The target was a putative XRE-family transcriptional regulator from the Burkholderia cepacia complex, possibly a single domain of it.

Target sequence: MHTSKTISALRTKAKLTQKQIASALGCSQPHVHYLEHGDVKKPRTSAAMVDGLKALCAKHGVPVVQ

Starting antibody Fv, numbered sequentially along each chain: VH: QVQLVQSGAEVKKPGSSVKVSCKASGYDFTFSIFNWVRQAPGQGLEWMGWINVLNGRTYYNPKFKGRVTITADKSTSTAYMELSSLRSEDTAVYYCARSDILDDPTYWGQGTTVTVSS VL: DIVMTQSPDSLAVSLGERATINCRSSQSLVDLEGINDLEWYQQKPGQPPKLLIYKASERASGVPDRFSGSGSGTDFTLTISSLQAEDVAVYYCFHDVNDLHTFGGGTKVEIK

Backbone model:
């Protein structure tokens, strides 16, 4: 999963806020900002966050970015 | 149609526990945040804590010092709030309030009166 | 901890007149996307609270347009442009900018 691009797709295609994504991932809004815009070579994801992203993608019909 | 139906009124002794239920219908239970809020007679609203049903995370008002436990049961679409070591000042109406993680409308249950007396 | 202070504690307004309720927070309620995480609730006697305003200024579905919210950062206002009899209630501000949520102390609105 390409975490940064998947978050961007959710925000643009599903119109989700960073706060809404943070709630689903179980993390802070600043952490979502980092995952979307930070160093893609040093992703700070957990299994729970990946599960939350997959759940959001399934709910909204947004493909996970690989 | 979204509905939140809470369990009935309770009369409790000091030192005991109470567990209030909040049965939800008419929406996606998995994408829910439940807040629990209480109101003592003649007083304002006091936030107790929340649960995120999607990931199981909880956060509690430190005022309660671990006396509050909030849970959710996806199989029955029911959220619960348990308050332990009851005191007379815990006499209040207890509300559940549900919001969708992905939408901002908040719906409230009808309230559950808990009376703590010796 | 973010402290929410409402003023006045009570307010008496003639039917058809403007009611103004203030809420002040001890810290900014603006998130990283520039959204004010402030809500207004109405509680009529004997009823559970009802959401009126979210994001400081957005009217919830079914709420009459005489209710409006304004303000940003730490200072917020709920305005009832023409008070009706059914608007007799206690009004609360509320924030969820972080994990620890808080209500203001409430403002009781009555008919003068």
């Amino acid at each position: 999963m390409h975490t940064s691009k998947t978050i961007s797709a959710l925000r643009t295609k599903a119109k989700l806020t960073q706060k809404q994504i943070a709630s689903a991932l179980g993390c802070s809004q600043p952490h979502v900002h980092y995952l979307e815009h930070g160093d893609v070579k040093k992703p700070r994801t957990s299994a729970a966050m990946v599960d939350g992203l997959k759940a959001l993608c399934a709910k909204h019909g947004v493909p996970v970015v690989q | 149609q979204v509905q939140l139906v809470q369990s009935g009124a309770e009369v409790k002794k000091p030192g005991s526990s109470v567990k209030v239920s909040c049965k939800a219908s008419g929406y996606d239970f998995t994408f829910s945040i439940f807040n629990w809020v209480r109101q003592a007679p003649g007083q304002g609203l006091e936030w107790m804590g929340w649960i995120n049903v999607l990931n199981g995370r909880t956060y509690y008002n430190p005022k309660f010092k671990g006396r509050v436990t909030i849970t959710a049961d996806k199989s029955t679409s029911t959220a619960y709030m348990e308050l332990s070591s009851l005191r007379s000042e815990d006499t209040a109406v207890y509300y559940c309030a549900r919001s969708d993680i992905l939408d901002d409308p908040t719906y409230w249950g009808q309230g559950t009166t808990v009376t703590v007396s010796s | 901890d973010i402290v929410m202070t409402q003023s006045p504690d009570s307010l008496a307004v003639s039917l058809g007149e403007r009611a103004t309720i203030n809420c002040r927070s001890s810290q900014s309620l603006v998130d990283l996307e520039g959204i004010n995480d402030l809500e207004w609730y109405q509680q009529k006697p004997g009823q559970p609270p009802k959401l009126l305003i979210y994001k400081a200024s957005e009217r919830a579905s079914g709420v009459p347009d005489r209710f409006s919210g304004s303000g940003s950062g730490t200072d917020f206002t709920l305005t009832i442009s023409s008070l009706q009899a059914e608007d007799v209630a206690v009004y609360y501000c509320f924030h969820d900018v972080n994990d620890l949520h808080t209500f203001g102390g409430g403002t009781k609105v009555e008919i003068k």

All structures and outcomes described here came from computation rather than measurement.

VH p.Asp28Glu was strongly disfavored by the calculation relative to the starting design, the initial baseline. Asp28, in CDR-H1, had formed a salt bridge with target Lys59, but the mutant could not be placed reliably on the target. Glutamate kept the charge, so its extra methylene may have positioned the carboxylate poorly.

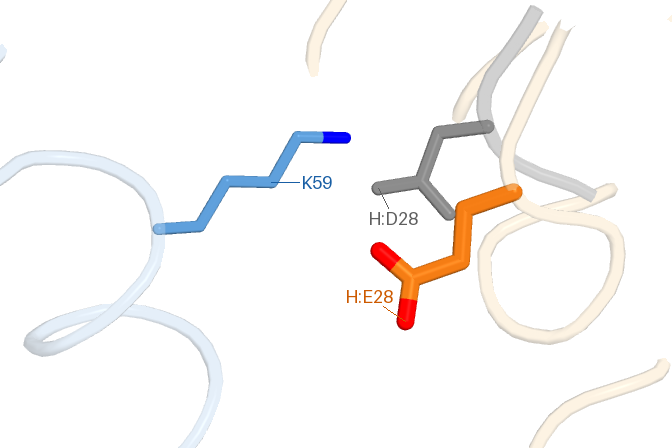
VH p.Asp28Glu beside target Lys59, with the old side chain in gray, the new one in orange and target residues in blue. Here and below, any dashes link polar atoms that lie close in one sampled model; the discussion ignores those that don't recur across predictions.

VH p.Leu54Phe was expected to reduce affinity greatly. In the baseline, this CDR-H2 leucine rested against target Ala24; with phenylalanine, no dependable complex emerged. A rigid aromatic ring may have fitted that helix surface less well than a branched aliphatic chain.

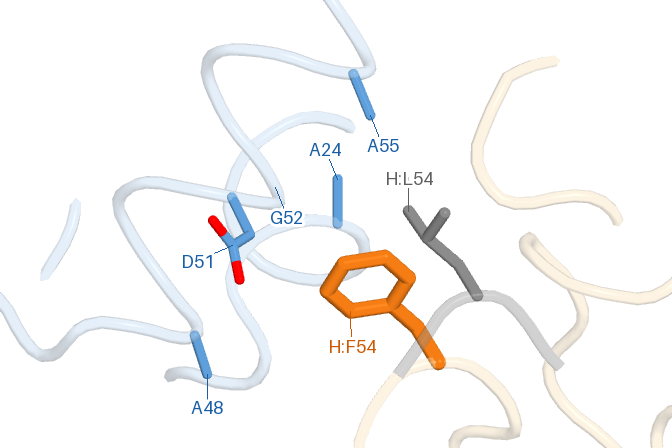
VH p.Leu54Phe with target Ala24, Gly52 and Ala55.

The calculation heavily disfavored VH p.Asn55Arg combined with VH p.Ile101Met. Asn55 in CDR-H2 had hydrogen-bonded to the backbone of target Ser23, while Ile101 in CDR-H3 only grazed target Gln20, Ser23 and Ala24. The mutant's placement was uncertain. A long, charged arginine might not reproduce the short backbone bond, but either mutation could have been responsible.

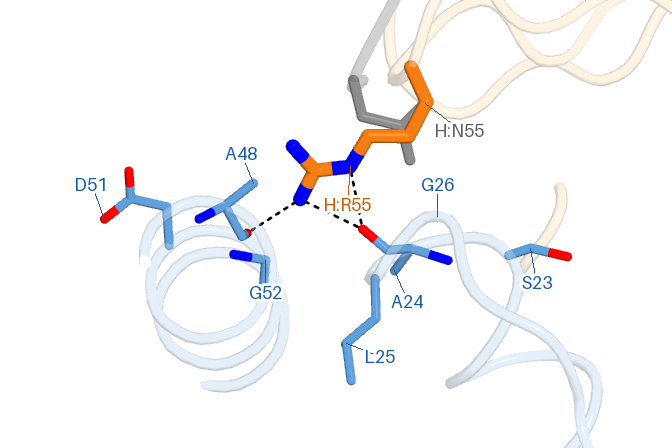
VH p.Asn55Arg with target Ser23, Ala24, Leu25 and Gly26.

For VH p.Asn52Phe with VL p.Glu33Thr, a large reduction in affinity was predicted. Asn52 in CDR-H2 had hydrogen-bonded to both the side chain and backbone of target Ser23. Glu33 in CDR-L1 had formed a salt bridge with target Arg11, lain against Thr17 and Gln18, and bonded to the Gln18 backbone. No reliable pose was obtained. Phenylalanine lacks hydrogen-bonding groups and threonine lacks charge, so both were plausible causes.

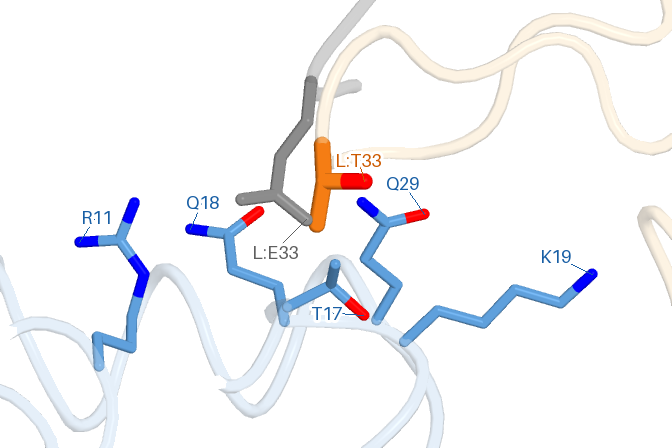
VL p.Glu33Thr, laid onto the baseline pose, with target Arg11, Thr17 and Gln18.

The pair VL p.Asp37Asn and VL p.Val97Ile was favored by the calculation and became the baseline. At CDR-L1 position 37, a salt bridge with target Lys19 gave way to a hydrogen bond, and packing against the lysine persisted. Position 97 in CDR-L3 only brushed Lys19 before and after, while VL Glu33 gained a hydrogen bond to target Gln29. A neutral amide may have sufficed because VL Asp96 already paired with Lys19, although the benefit could not be assigned to either mutation.

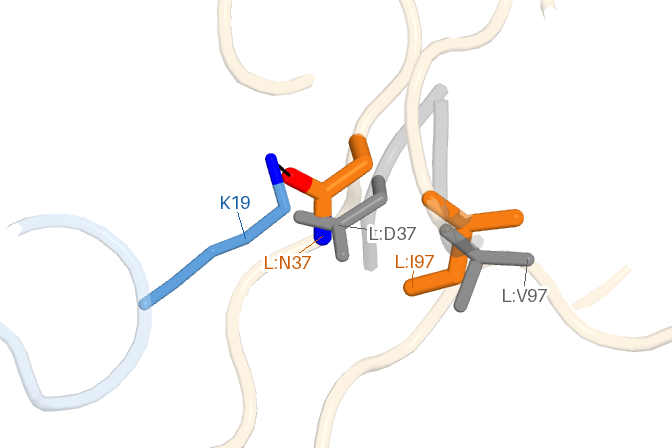
VL p.Asp37Asn and VL p.Val97Ile around target Lys19.

VH p.Asn55Thr was expected to reduce affinity, and the baseline was kept. The hydrogen bond to the target Ser23 backbone was replaced by packing against target Ala24 and Gly26. VH Asn52 also lost a hydrogen bond to Ser23, while VH Ile101 gained packing against that serine. The added packing apparently did not compensate for the lost polar contacts.

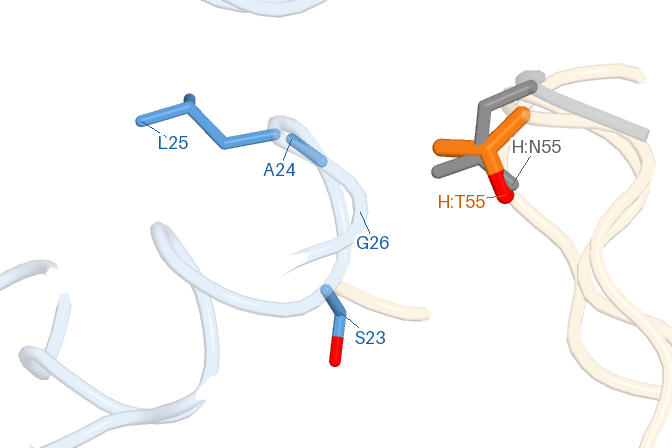
VH p.Asn55Thr with target Ser23, Ala24 and Gly26.

Together, VH p.Leu54Tyr and VH p.Leu102Lys were strongly disfavored. Leu54 had contacted target Ala24, and Leu102 in CDR-H3 had nestled among target Leu16, Leu56, Lys59 and His60, with its backbone bonded to Gln20. The modelled complex became unreliable. The tyrosine echoed the earlier aromatic replacement, and the lysine may have been repelled by target Lys59, but their effects were not separated.

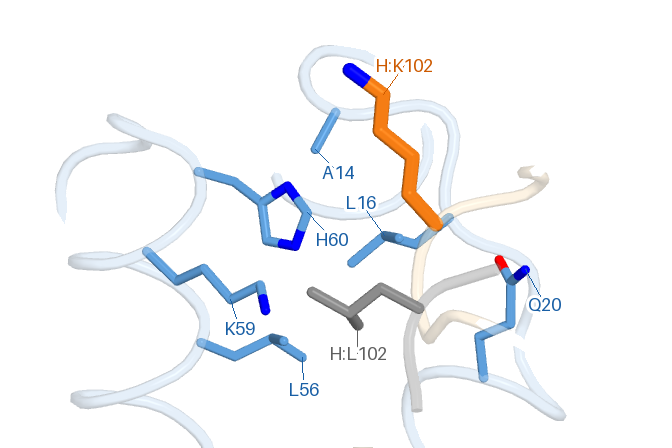
VH p.Leu102Lys with target Leu16, Leu56, Lys59 and His60.

A steep fall in affinity was predicted for VH p.Asn52Asp. The asparagine had hydrogen-bonded to target Ser23, and the mutant had no trustworthy pose. Aspartate is nearly identical in shape, but it carries a charge and its side chain cannot donate a hydrogen bond, which suggested that the neutral amide mattered.

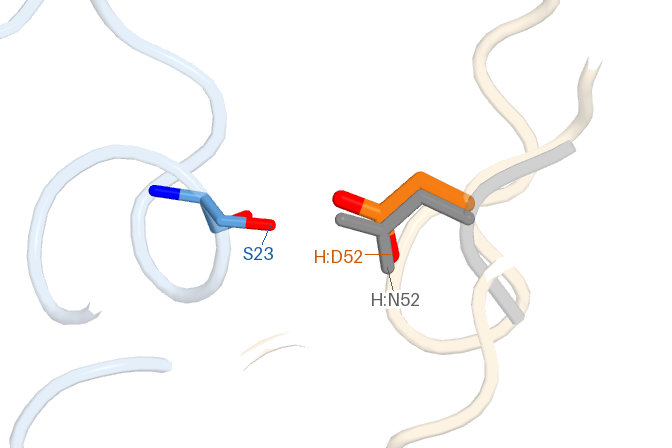
VH p.Asn52Asp, laid onto the baseline pose, beside target Ser23.

VH p.Ile33Ser with VH p.Arg57Tyr was disfavored by a wide margin. Ile33 in CDR-H1 had made only marginal contact with target Ser23, whereas Arg57 in CDR-H2 lay against target Gly26. The mutant could not be positioned with confidence, and these sparse contacts did not explain so large an effect.

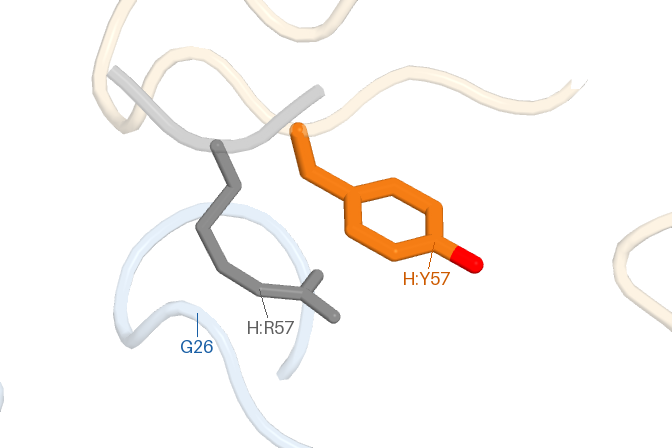
VH p.Arg57Tyr beside target Gly26.

VL p.Glu33Asp was expected to enhance affinity and was carried into the baseline. Aspartate kept the salt bridge with target Arg11, the packing on Gln18 and the bond to its backbone, but gave up contacts with target Thr17, Gln29 and the Lys19 backbone. Elsewhere, VL Leu32 gained packing on target His33 and VH Ile101 on target Ser23, while VH Leu102 lost contact with target Leu16. The shorter, less flexible acid may have held the main interactions while letting neighboring residues settle against the target.

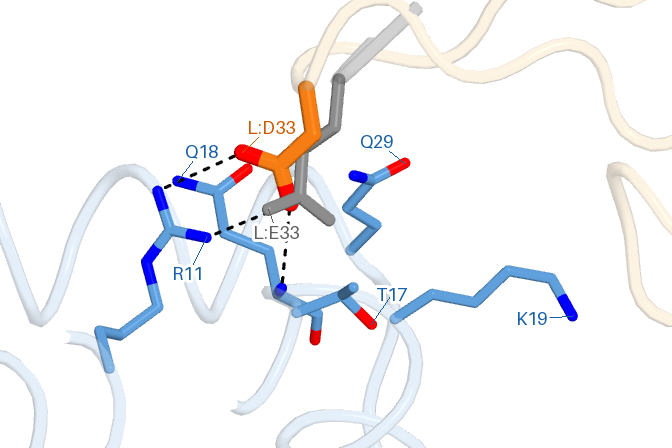
VL p.Glu33Asp with target Arg11, Thr17, Gln18, Lys19 and Gln29.

Combining VH p.Leu54Tyr with VH p.Ile101Leu was predicted to reduce affinity sharply. Leu54 had packed on target Ala24; Ile101 had packed on target Ser23 and bonded through its backbone to Gln20. No convincing arrangement was found for the mutant. This again fitted poor tolerance of a ring at position 54, although altered branching at position 101 could also have contributed.

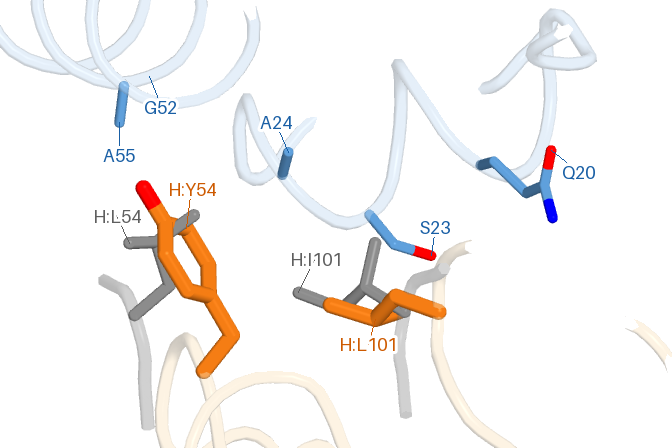
VH p.Ile101Leu and VH p.Leu54Tyr with target Gln20, Ser23 and Ala24.

The calculation strongly disfavored VH p.Phe31Asp together with VL p.Asp96Ser. Phe31 in CDR-H1 had covered target Ala55 and Lys59; the aspartate instead formed a salt bridge with Lys59, and VH Asp28 lost its own. In CDR-L3, Ser96 kept the backbone hydrogen bond to target Lys19 but not the salt bridge. New packing appeared between VH Leu102 and target Gln20 and Leu56, and between VL Asp31 and Lys19. The mutant had thus exchanged one partner of Lys59 for another while losing aromatic packing and an ion pair, either of which could explain the result.

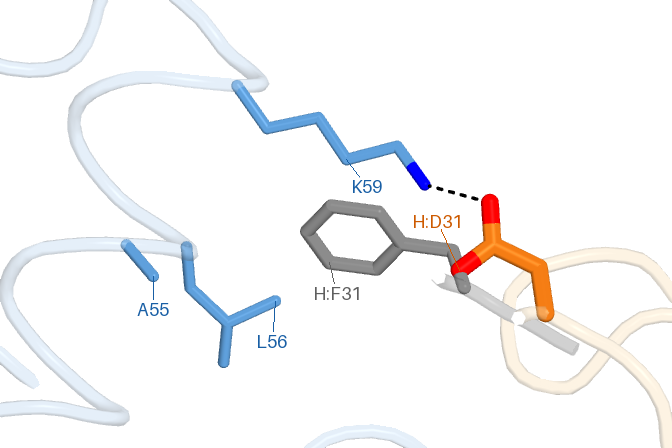
VH p.Phe31Asp with target Ala55, Leu56 and Lys59.

VL p.Asp33Ser was expected to reduce affinity substantially. The aspartate had paired with target Arg11 and engaged Gln18, whereas the serine mutant had no well-defined pose. As with the earlier threonine, a small hydroxyl side chain probably could not substitute for the negative charge.

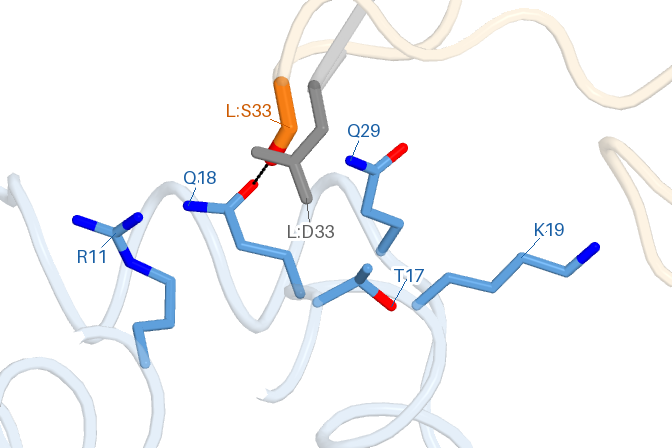
VL p.Asp33Ser with target Arg11, Thr17 and Gln18.

VH p.Leu102Asn was favored by the calculation and became the baseline. By this stage, the leucine packed only against target Lys59 and His60. Asparagine gave up the Lys59 contact but kept the packing on His60 and added a hydrogen bond to it. A compact, neutral polar group therefore seemed to suit the imidazole better than a purely hydrophobic one.

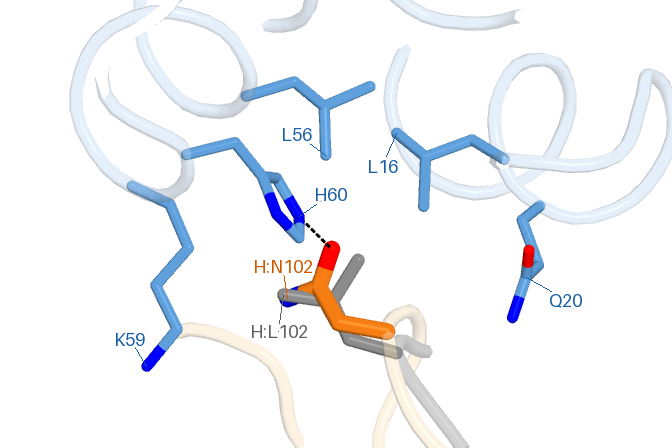
VH p.Leu102Asn with target Lys59 and His60.

For VH p.Asn52Ala, the calculation pointed to much lower affinity. The hydrogen bond to the target Ser23 backbone disappeared, and alanine only skimmed target Ser23 through Gly26. VH Asn55 also lost its bond to that backbone, VH Ile101 lost packing on Ser23, and VH Leu54 shifted from target Ala24 to Gly52. New packing of VH Trp50 on target Ser23 and Gly26 did not make up the difference. The amide of VH Asn52 probably helped hold CDR-H2 in register.

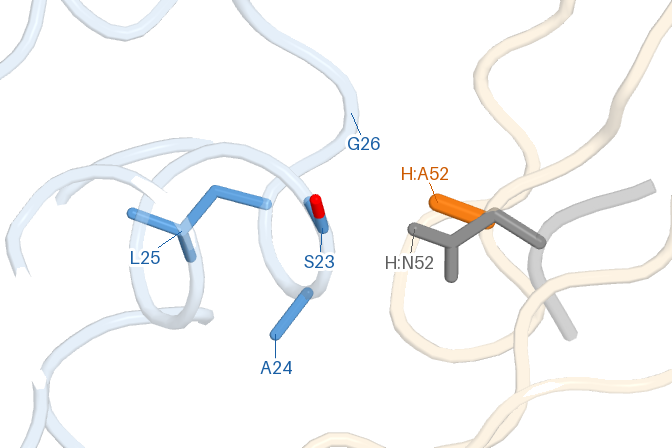
VH p.Asn52Ala with target Ser23, Ala24, Leu25 and Gly26.

The best design overall carried VH p.Leu102Asn and VL p.Glu33Asp, p.Asp37Asn and p.Val97Ile. It was strongly favored over the starting design, and its interface was predicted with confidence.

Final sequence: VH: QVQLVQSGAEVKKPGSSVKVSCKASGYDFTFSIFNWVRQAPGQGLEWMGWINVLNGRTYYNPKFKGRVTITADKSTSTAYMELSSLRSEDTAVYYCARSDINDDPTYWGQGTTVTVSS VL: DIVMTQSPDSLAVSLGERATINCRSSQSLVDLDGINNLEWYQQKPGQPPKLLIYKASERASGVPDRFSGSGSGTDFTLTISSLQAEDVAVYYCFHDINDLHTFGGGTKVEIK

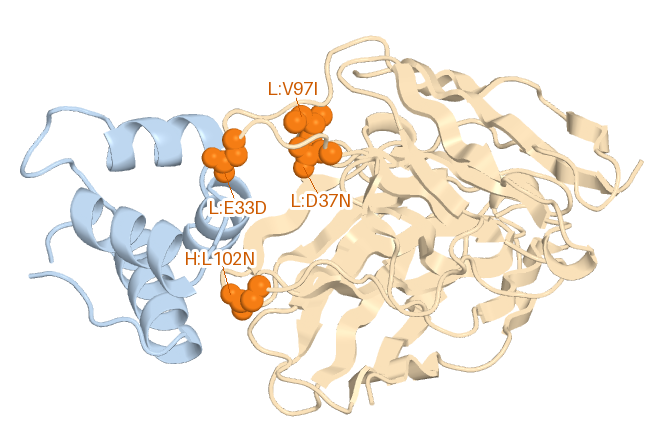
The final complex, with the target in pale blue, the Fv in pale orange and side chains differing from the start as orange spheres.

Overall, the predictions favored short polar side chains at the main anchoring points: asparagines at VH 52 and 55 for the target Ser23 backbone, asparagine at VH 102 for target His60, and an acid, preferably aspartate, at VL 33 for target Arg11 and Gln18. Target Lys19 was best served by VL Asp96 with neutral VL Asn37, although neither position was tested alone. Hydrophobic packing came from VH Phe31 on target Ala55 and Lys59, VH Leu54 on Ala24, VH Ile101 on Ser23 and Ala24, and VL Leu32 on Gln29, Pro30 and His33. The calculations argued against aromatic rings at VH 54, replacing either CDR-H2 asparagine, removing the charge at VL 33, and lengthening VH Asp28, even though its salt bridge was absent from the final model.